Antibody variants against FeoA

The target is ferrous iron transport protein A (FeoA): MLRQDSLSFRGNKPSQAMTLGEARPGFSGTILAVDAAGVEGSLPADELERRLLEMGLMEGATVEVRHQGLIKRDPIAVRINGQASFALRRREAAAIFVISNI

The starting antibody Fv, numbered sequentially along each chain (H: heavy, L: light, target residues unprefixed): VH: QVQLVQSGAEVKKPGASVKVSCKASGYTFTDYWMHWVRQAPGQGLEWIGYIDPRRGIAYYNQKFKNRVTMTRDTSTSTAYMELSRLRSEDTAVYYCARNNIDPDTLSFTMDIWGQGTTLTVSS VL: DIQMTQSPSSLSASVGDRVTITCKASQSVRRFGNDRLNWYQQKPGKAPKLLIYAANRLQSGVPSRFSGSGSGTDFTLTISPVQAEDFATYYCQQFDFKTATFGAGTKLELK

Predicted structure:
Amino acid sequence: MLRQDSLSFRGNKPSQAMTLGEARPGFSGTILAVDAAGVEGSLPADELERRLLEMGLMEGATVEVRHQGLIKRDPIAVRINGQASFALRRREAAAIFVISNI
Amino acid sequence: QVQLVQSGAEVKKPGASVKVSCKASGYTFTDYWMHWVRQAPGQGLEWIGYIDPRRGIAYYNQKFKNRVTMTRDTSTSTAYMELSRLRSEDTAVYYCARNNIDPDTLSFTMDIWGQGTTLTVSS
Amino acid sequence: DIQMTQSPSSLSASVGDRVTITCKASQSVRRFGNDRLNWYQQKPGKAPKLLIYAANRLQSGVPSRFSGSGSGTDFTLTISPVQAEDFATYYCQQFDFKTATFGAGTKLELK
Repeated sequence: MLRQDSLSFRGNKPSQAMTLGEARPGFSGTILAVDAAGVEGSLPADELERRLLEMGLMEGATVEVRHQGLIKRDPIAVRINGQASFALRRREAAAIFVISNI
Repeated sequence: QVQLVQSGAEVKKPGASVKVSCKASGYTFTDYWMHWVRQAPGQGLEWIGYIDPRRGIAYYNQKFKNRVTMTRDTSTSTAYMELSRLRSEDTAVYYCARNNIDPDTLSFTMDIWGQGTTLTVSS
Repeated sequence: DIQMTQSPSSLSASVGDRVTITCKASQSVRRFGNDRLNWYQQKPGKAPKLLIYAANRLQSGVPSRFSGSGSGTDFTLTISPVQAEDFATYYCQQFDFKTATFGAGTKLELK
């Protein structure tokens, strides 16, 4: 078991600004917010947020990073609420703020 | 020991700009968002915005959006707030405050505050 | 934006009294089954100090005579019994990731 205290938000806390775009395979966490402000890409921020929400990437959802691609560790395979996995680019995942469950 | 130490008092004329600093120590600066909050004499607390120091992205109260810029220097663990086109109404104490996320409730708090920086804007 | 209305704006109390301060949000502050509502104490010339978070959770180091209650839009801070060091101004606050809002404050004065 990982020591949650060394990674907790209350004392020896890891980043509170962590995005899913920074996560590695084996990550498990809960979505705090979806905010595409500052995410570079071809889509307007509203449209990216809408598409992520349509995939179930919304506040309170649990996410697991299952796999990543060989080229620049991209894309990631993300399992949402214990359901089927979806491919997500790290650039898009940077719009998804998470807190680790472990 | 977790601490936020702000820059000293400022006196400015209307139309000028001010840049207040907030140096963090005793914790990993980039792990916590940083709020800015002000308080005019005899008045309540007014939220200005916060910055995510890892991403360098700020969220502003719309009232200030056209006049405030929040930045940081991760190498010195210092957050900055710059307010431009100053008016006499900007006379206030300006606080930085660390944002904490409670893992059990997923709620946000301003758990550590700087000592405040007094700004006086007068002709 | 969510507006936070505190009442009363001021009140007087004696040491030993039970006092109640209320805060009403213009919209629900409930997220993930929890209310994102905080209470802060501020003494003259000092920075605010966090007392209560998530409506009813006591911050570490805060005396148990402080308690919070309520849900959704209606919240209460209770101080019982009031001590000499409790005369201060109290603020409720919500923060929803993008926007934070404080109530106007309630000044607790010695009767």

Every structure and outcome here reflects a computed view of the interface, and none is a laboratory measurement.

What does H:N100S do in the third heavy-chain binding loop, CDR-H3? The asparagine has no lasting contact with the target. The variant scores about level with the start, which remains the current lead. The serine only grazes P14, so exchanging these small polar side chains probably alters little.

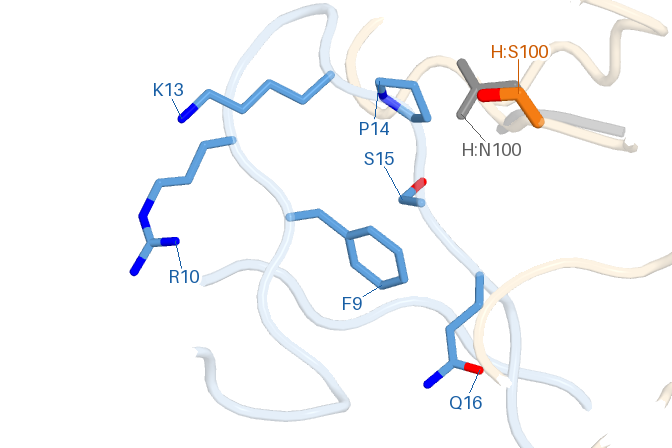
H:N100S near target P14, S15 and Q16, with the old side chain gray, the new one orange and target residues blue. Throughout, dashed lines are the polar contacts of just the one model drawn; the text counts only contacts that most of the models share.

How does the neighboring change H:N99Y fare? This CDR-H3 asparagine also makes no consistent target contact. The change is predicted to weaken binding greatly and is dropped. The antibody can no longer be placed reliably on FeoA, so there are no new contacts to interpret. A bulky ring at the base of the loop may disturb its shape.

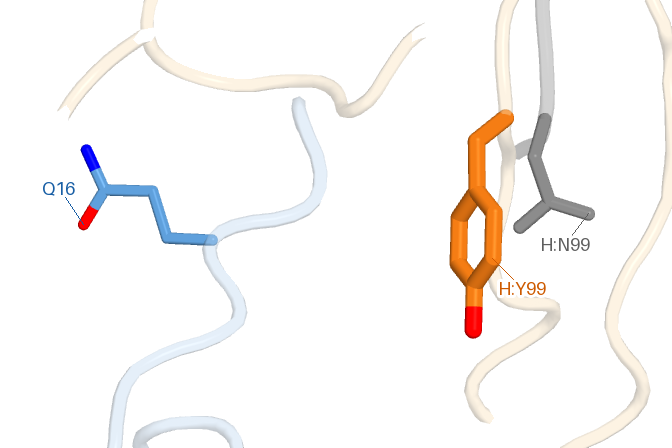
H:N99Y, shown with target Q16.

What happens when H:W33F is paired with H:R55L? The CDR-H1 tryptophan rests against A17, and the CDR-H2 arginine against target F97. The pair scores far below the current lead, and its binding geometry is uncertain. Shrinking the ring or losing the arginine's charge and hydrogen-bonding groups could matter, but this trial cannot separate the two.

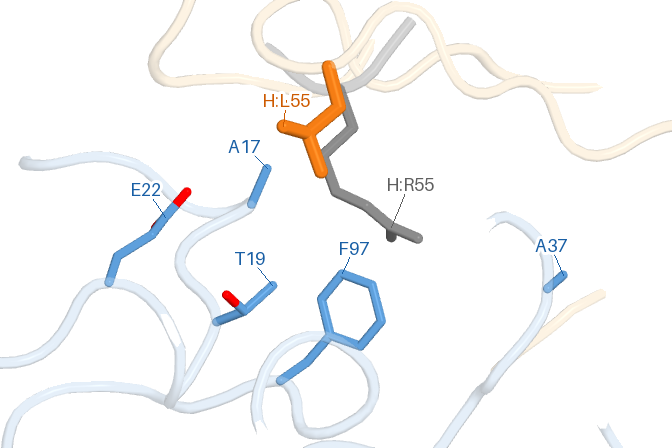
H:R55L laid onto the earlier design's pose, near target A17, E22 and F97.

What about H:R54S together with L:Y53K? The CDR-H2 arginine lightly touches Q16, A17, M18 and E22, while the framework tyrosine has no regular target partner. The combination is predicted to weaken binding and is set aside. No dependable pose emerges. Removing a positive charge near acidic E22 is a plausible cost, though the framework change may also contribute.

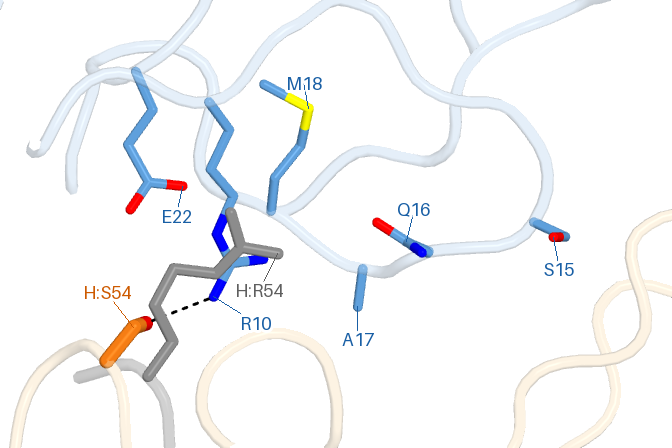
H:R54S beside target Q16, A17, M18 and E22.

How does the interface respond to H:D52I and H:P103W? The CDR-H2 aspartate does not steadily engage the target, and the CDR-H3 proline just brushes I99. This variant scores far below the current lead, with no trustworthy placement on FeoA. Aspartate and proline often help set loop geometry, so either replacement may disturb the antibody's own structure.

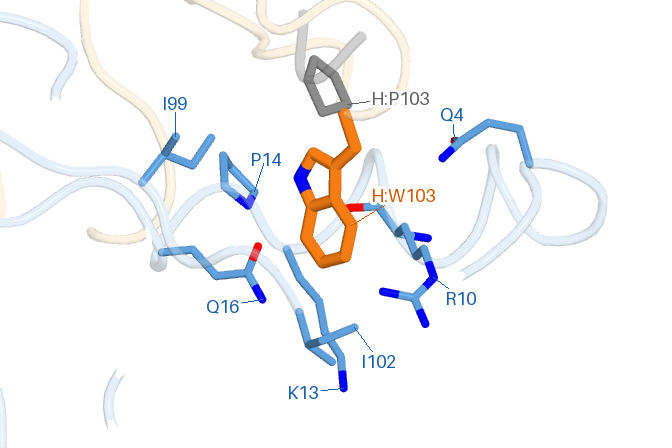
H:P103W with target P14, Q16, I99 and I102.

What follows from H:Y59I plus H:N100D? The CDR-H2 tyrosine lies against D35 and hydrogen bonds to it, whereas H:N100 has no stable partner on FeoA. The pair is predicted to weaken binding and is not kept. The isoleucine hardly reaches D35, the aspartate skims R10 and S15, and L:K98 loses its salt bridge to D35. A looser hold around D35 may contribute, but neither change is tested alone.

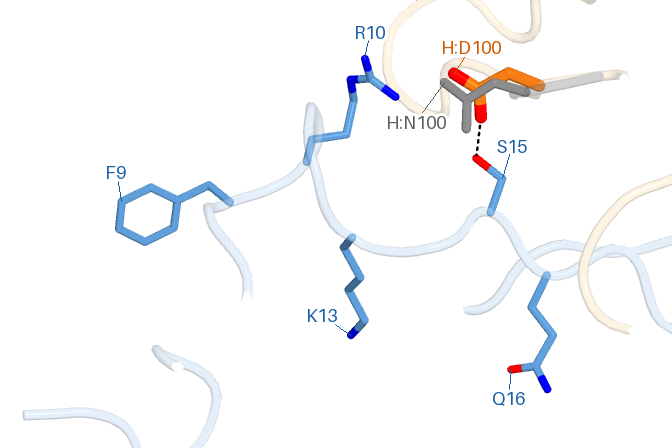
H:N100D near target R10, S15 and Q16.

What is the effect of L:F32V in CDR-L1? The phenylalanine sits against E59 and G60 in a target loop. The change is predicted to strengthen binding, and this variant becomes the current lead. Valine keeps those contacts, while H:L106 gains packing against T30 and H:Y59 loses its packing against D35. Removing the bulky ring probably lets the antibody settle more comfortably.

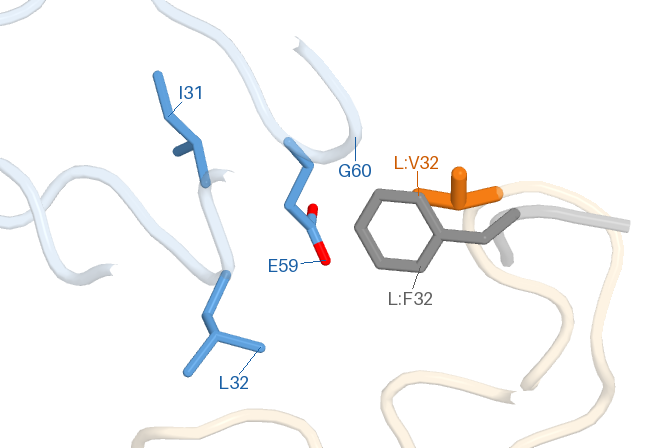
L:F32V beside target E59 and G60.

Does L:F95Q make a difference? This CDR-L3 phenylalanine has no persistent target contact. The variant scores about the same as the current lead and is not carried forward. Glutamine likewise finds no partner, and the salt bridge from L:R31 to E59 disappears. Neither the ring nor that bridge seems essential in this setting.

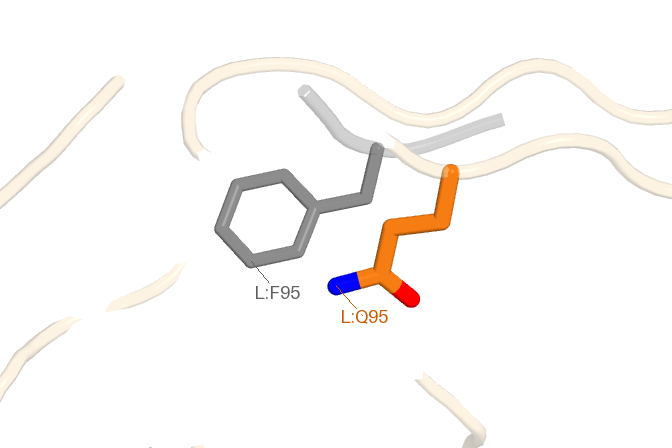
L:F95Q, with no target residue close enough to be drawn.

Where do H:T109F and L:R36L leave the design? The CDR-H3 threonine makes no steady contact with FeoA, and the CDR-L1 arginine grazes L32 and E59. Together the changes are predicted to weaken binding sharply, so both are dropped. Neither new side chain engages the target. The small contact loss hardly explains so large a fall, which might reflect lost positive charge near E59 or crowding within the antibody.

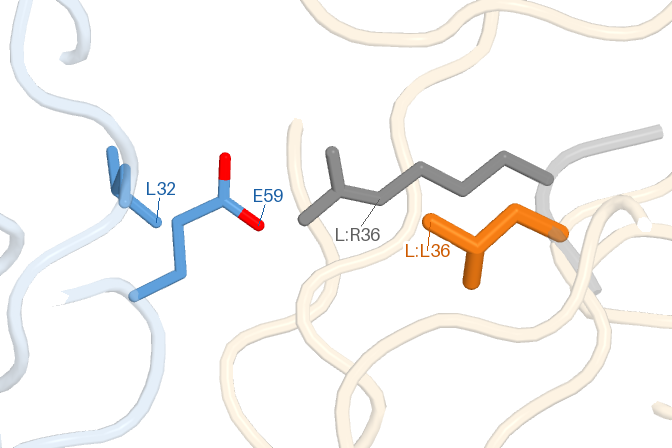
L:R36L with target L32 and E59.

What comes of introducing leucines through H:D31L and H:I101L? The CDR-H1 aspartate brushes Q16 and A17, and the CDR-H3 isoleucine nestles against A17, L32 and I99. The variant scores below the current lead. The antibody shifts, with H:L31 meeting P14 and H:L101 lying against S15, Q16, A17 and I99. Position H:101 no longer rests on L32, and H:L106 leaves T30, so poorer coverage of these strand residues may be the cost of the pair.

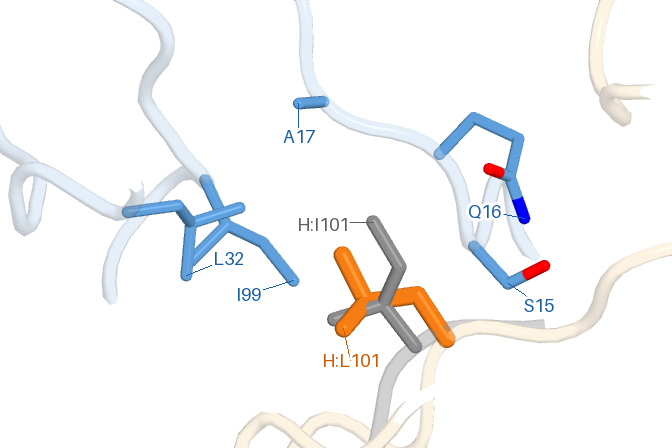
H:I101L among target S15, Q16, A17, L32 and I99.

How do H:I57K and H:F108Y fare together? Neither the CDR-H2 isoleucine nor the CDR-H3 phenylalanine has a consistent target contact. The pair scores above the current lead and takes its place, with L:V32 retained. The lysine hydrogen bonds to the backbone of A37, and the tyrosine lightly touches L32. Meanwhile H:L106 loses its packing against L32, and L:K98 its packing and salt bridge with D35. The longer reach of the new side chains may outweigh those losses, though the credit cannot be divided.

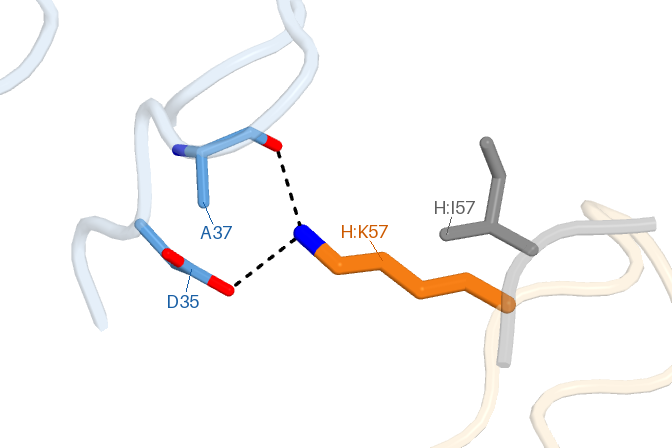
H:I57K near target D35 and A37.

What do H:R54Y and H:L106V bring? In the current lead, the arginine hydrogen bonds to S15 and forms a salt bridge with E22 on a helix, while the CDR-H3 leucine leans on T30. The pair is predicted to weaken binding and is discarded. In a shifted pose, the tyrosine contacts L2 and R10 and hydrogen bonds to S8, while the valine only skims T30 and L32.

H:D31 gains salt bridges to R10 and K13 and a hydrogen bond to Q16, but stops resting on S15. H:Y32 and H:N100 also lose their hold on Q16. The new contacts toward the target's N-terminus apparently do not repay those given up.

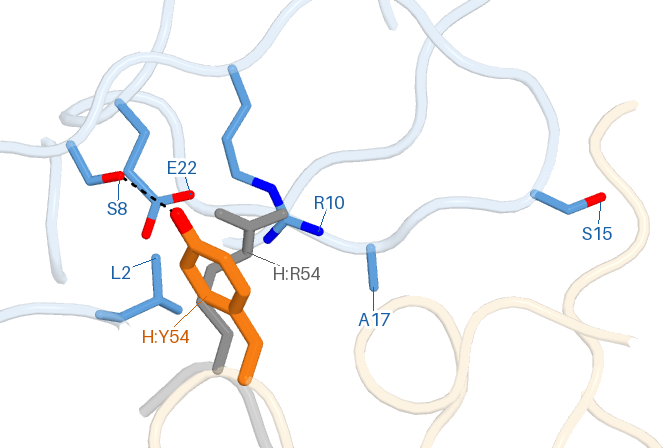
H:R54Y with target L2, S8, R10, S15 and E22.

What happens with H:Y108A alone? The tyrosine makes only glancing contact with L32. The alanine variant scores below the current lead, so tyrosine stays. Alanine has no regular target contact, and the effects spread: H:R55 moves from target F97 to E22, H:W33 meets F97, and acidic H:D52 comes close to acidic E22. The H:Y59 hydrogen bond to D35 and the H:L106 contact with T30 are lost. The ring probably braces the surrounding loops.

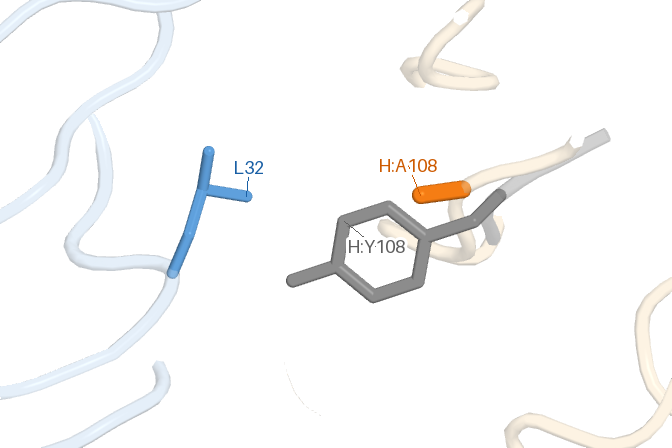
H:Y108A beside target L32.

And what of H:D31Q combined with H:Y108V? The aspartate lies against S15 and makes backbone-to-backbone hydrogen bonds with Q16 and A17, while the tyrosine grazes L32. The combination is predicted to weaken binding and is not adopted. Glutamine keeps only the Q16 backbone bond, and valine finds no target partner. The pose shifts, bringing H:W33 and H:Y59 onto target F97 in place of H:R55, moving H:L106 from T30 to L32, and breaking the H:Y59 bond to D35. The resemblance to the alanine trial suggests that the missing ring contributes, although H:D31Q may too.

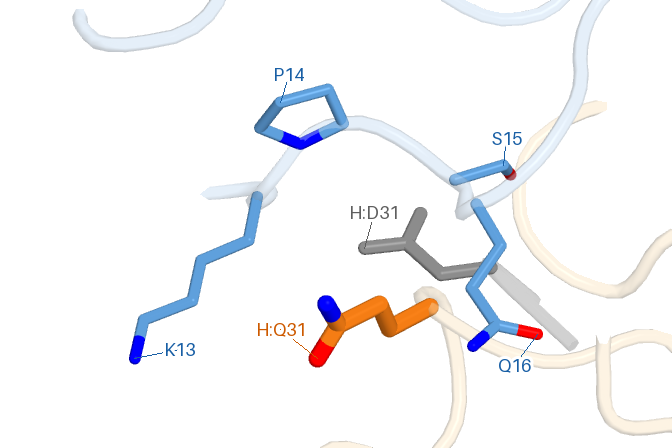
H:D31Q near target K13, P14, S15 and Q16.

How does a polar side chain compare in L:V32Q? The valine rests against E59 and G60. Predicted binding is essentially unchanged, and valine is retained. Glutamine preserves the packing and adds a hydrogen bond to the E59 backbone, with no evident gain. This position seems to accept polar or nonpolar side chains less bulky than phenylalanine.

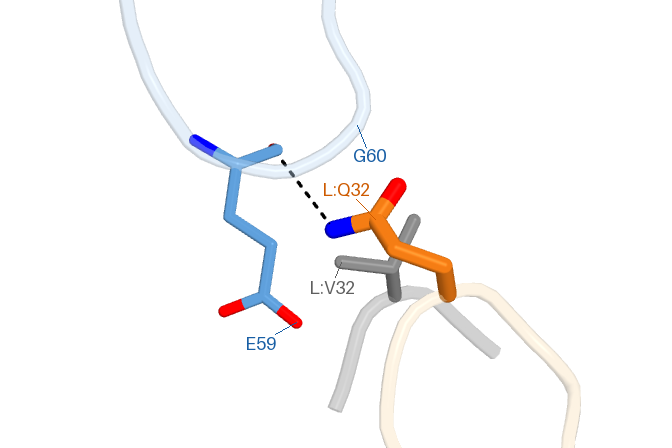
L:V32Q alongside target E59 and G60.

What does reversing a charge with L:K98D do? This CDR-L3 lysine only brushes D35 in the current lead. The variant scores far lower, and lysine stays. No reliable pose is found, but repulsion between the new aspartate and D35 is a likely reason. Even a faint contact can mark a place where charge matters.

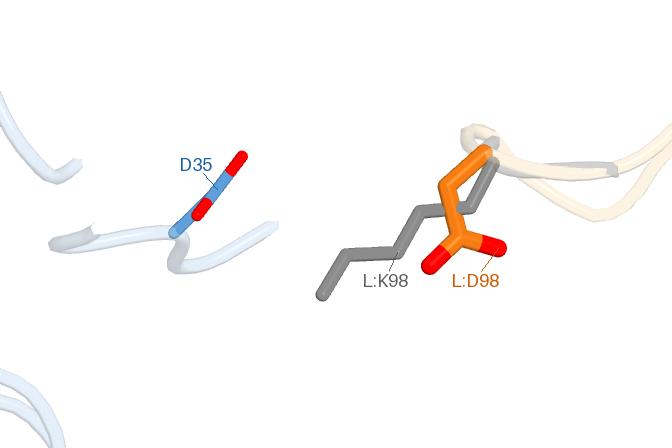
L:K98D with target D35.

How does L:R31S affect the design? The CDR-L1 arginine forms a salt bridge with E59. The change is predicted to weaken binding and is left out. Serine hydrogen bonds to E59 instead, and L:K98 regains its packing and salt bridge with D35. Positive charge near E59 may help, but the contacts do not fully explain the result, since L:F95Q loses the same bridge at no apparent cost.

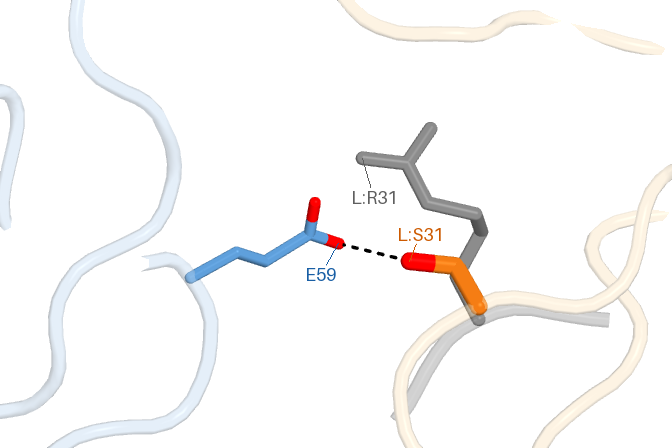
L:R31S beside target E59.

What results from H:W33F with H:Y59G? The tryptophan sits against A17, while the tyrosine lies against D35 and hydrogen bonds to it. The pair is predicted to strengthen binding and becomes the current lead. Phenylalanine contacts both A17 and target F97, and glycine has no lasting target contact. H:R55 trades its packing against F97 for a hydrogen bond to the A17 backbone, L:K98 recovers its D35 salt bridge, and L:R31 loses its bridge to E59.

Less bulk may allow a closer fit, though neither change is isolated. Because H:W33F also appears in the much poorer variant with H:R55L, suspicion there now leans toward losing the arginine, although the backgrounds differ.

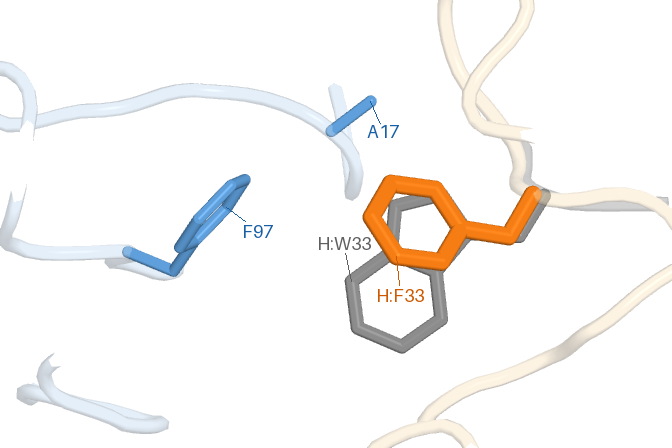
H:W33F with target A17 and F97.

The best design overall carries L:F32V, H:I57K, H:F108Y, H:W33F and H:Y59G. It scores far above the start, and its interface is predicted with confidence.

Its sequence: VH: QVQLVQSGAEVKKPGASVKVSCKASGYTFTDYFMHWVRQAPGQGLEWIGYIDPRRGKAGYNQKFKNRVTMTRDTSTSTAYMELSRLRSEDTAVYYCARNNIDPDTLSYTMDIWGQGTTLTVSS VL: DIQMTQSPSSLSASVGDRVTITCKASQSVRRVGNDRLNWYQQKPGKAPKLLIYAANRLQSGVPSRFSGSGSGTDFTLTISPVQAEDFATYYCQQFDFKTATFGAGTKLELK

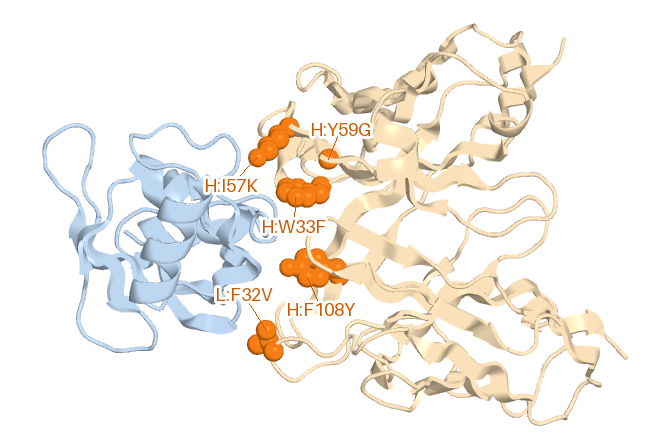
The whole final complex, with the target pale blue, the binder pale orange and side chains that differ from the start as orange spheres.

What, then, does FeoA want from a binder? The predictions favor a close fit along its S15 to A17 loop, with hydrogen bonds from H:D31, H:N100 and the H:I101 backbone, and aromatic packing from H:Y32 and H:F33. They favor nonpolar cover for the strands: H:I101 on L32 and I99, H:L106 on T30, and L:F97 on A33 and target F97, which H:F33 also reaches.

Around these contacts, the predictions favor positive side chains facing acidic ones: H:R54 and H:R55 at E22, L:K98 at D35, and L:R36 at E59, with arginine also preferred to serine at L:31. H:K57 supplies a long hydrogen-bond donor for the A37 backbone. Valine or glutamine suits L:32, an aromatic ring suits H:108, and glycine serves at H:59 when paired with H:F33.

The predictions disfavor a negative charge at L:98, a bulky ring at H:99 or L:32, and a small side chain at H:108. Variants that remove H:R54, H:R55 or L:R36, or that replace H:D52 and H:P103, also score lower, though that evidence comes only from paired changes.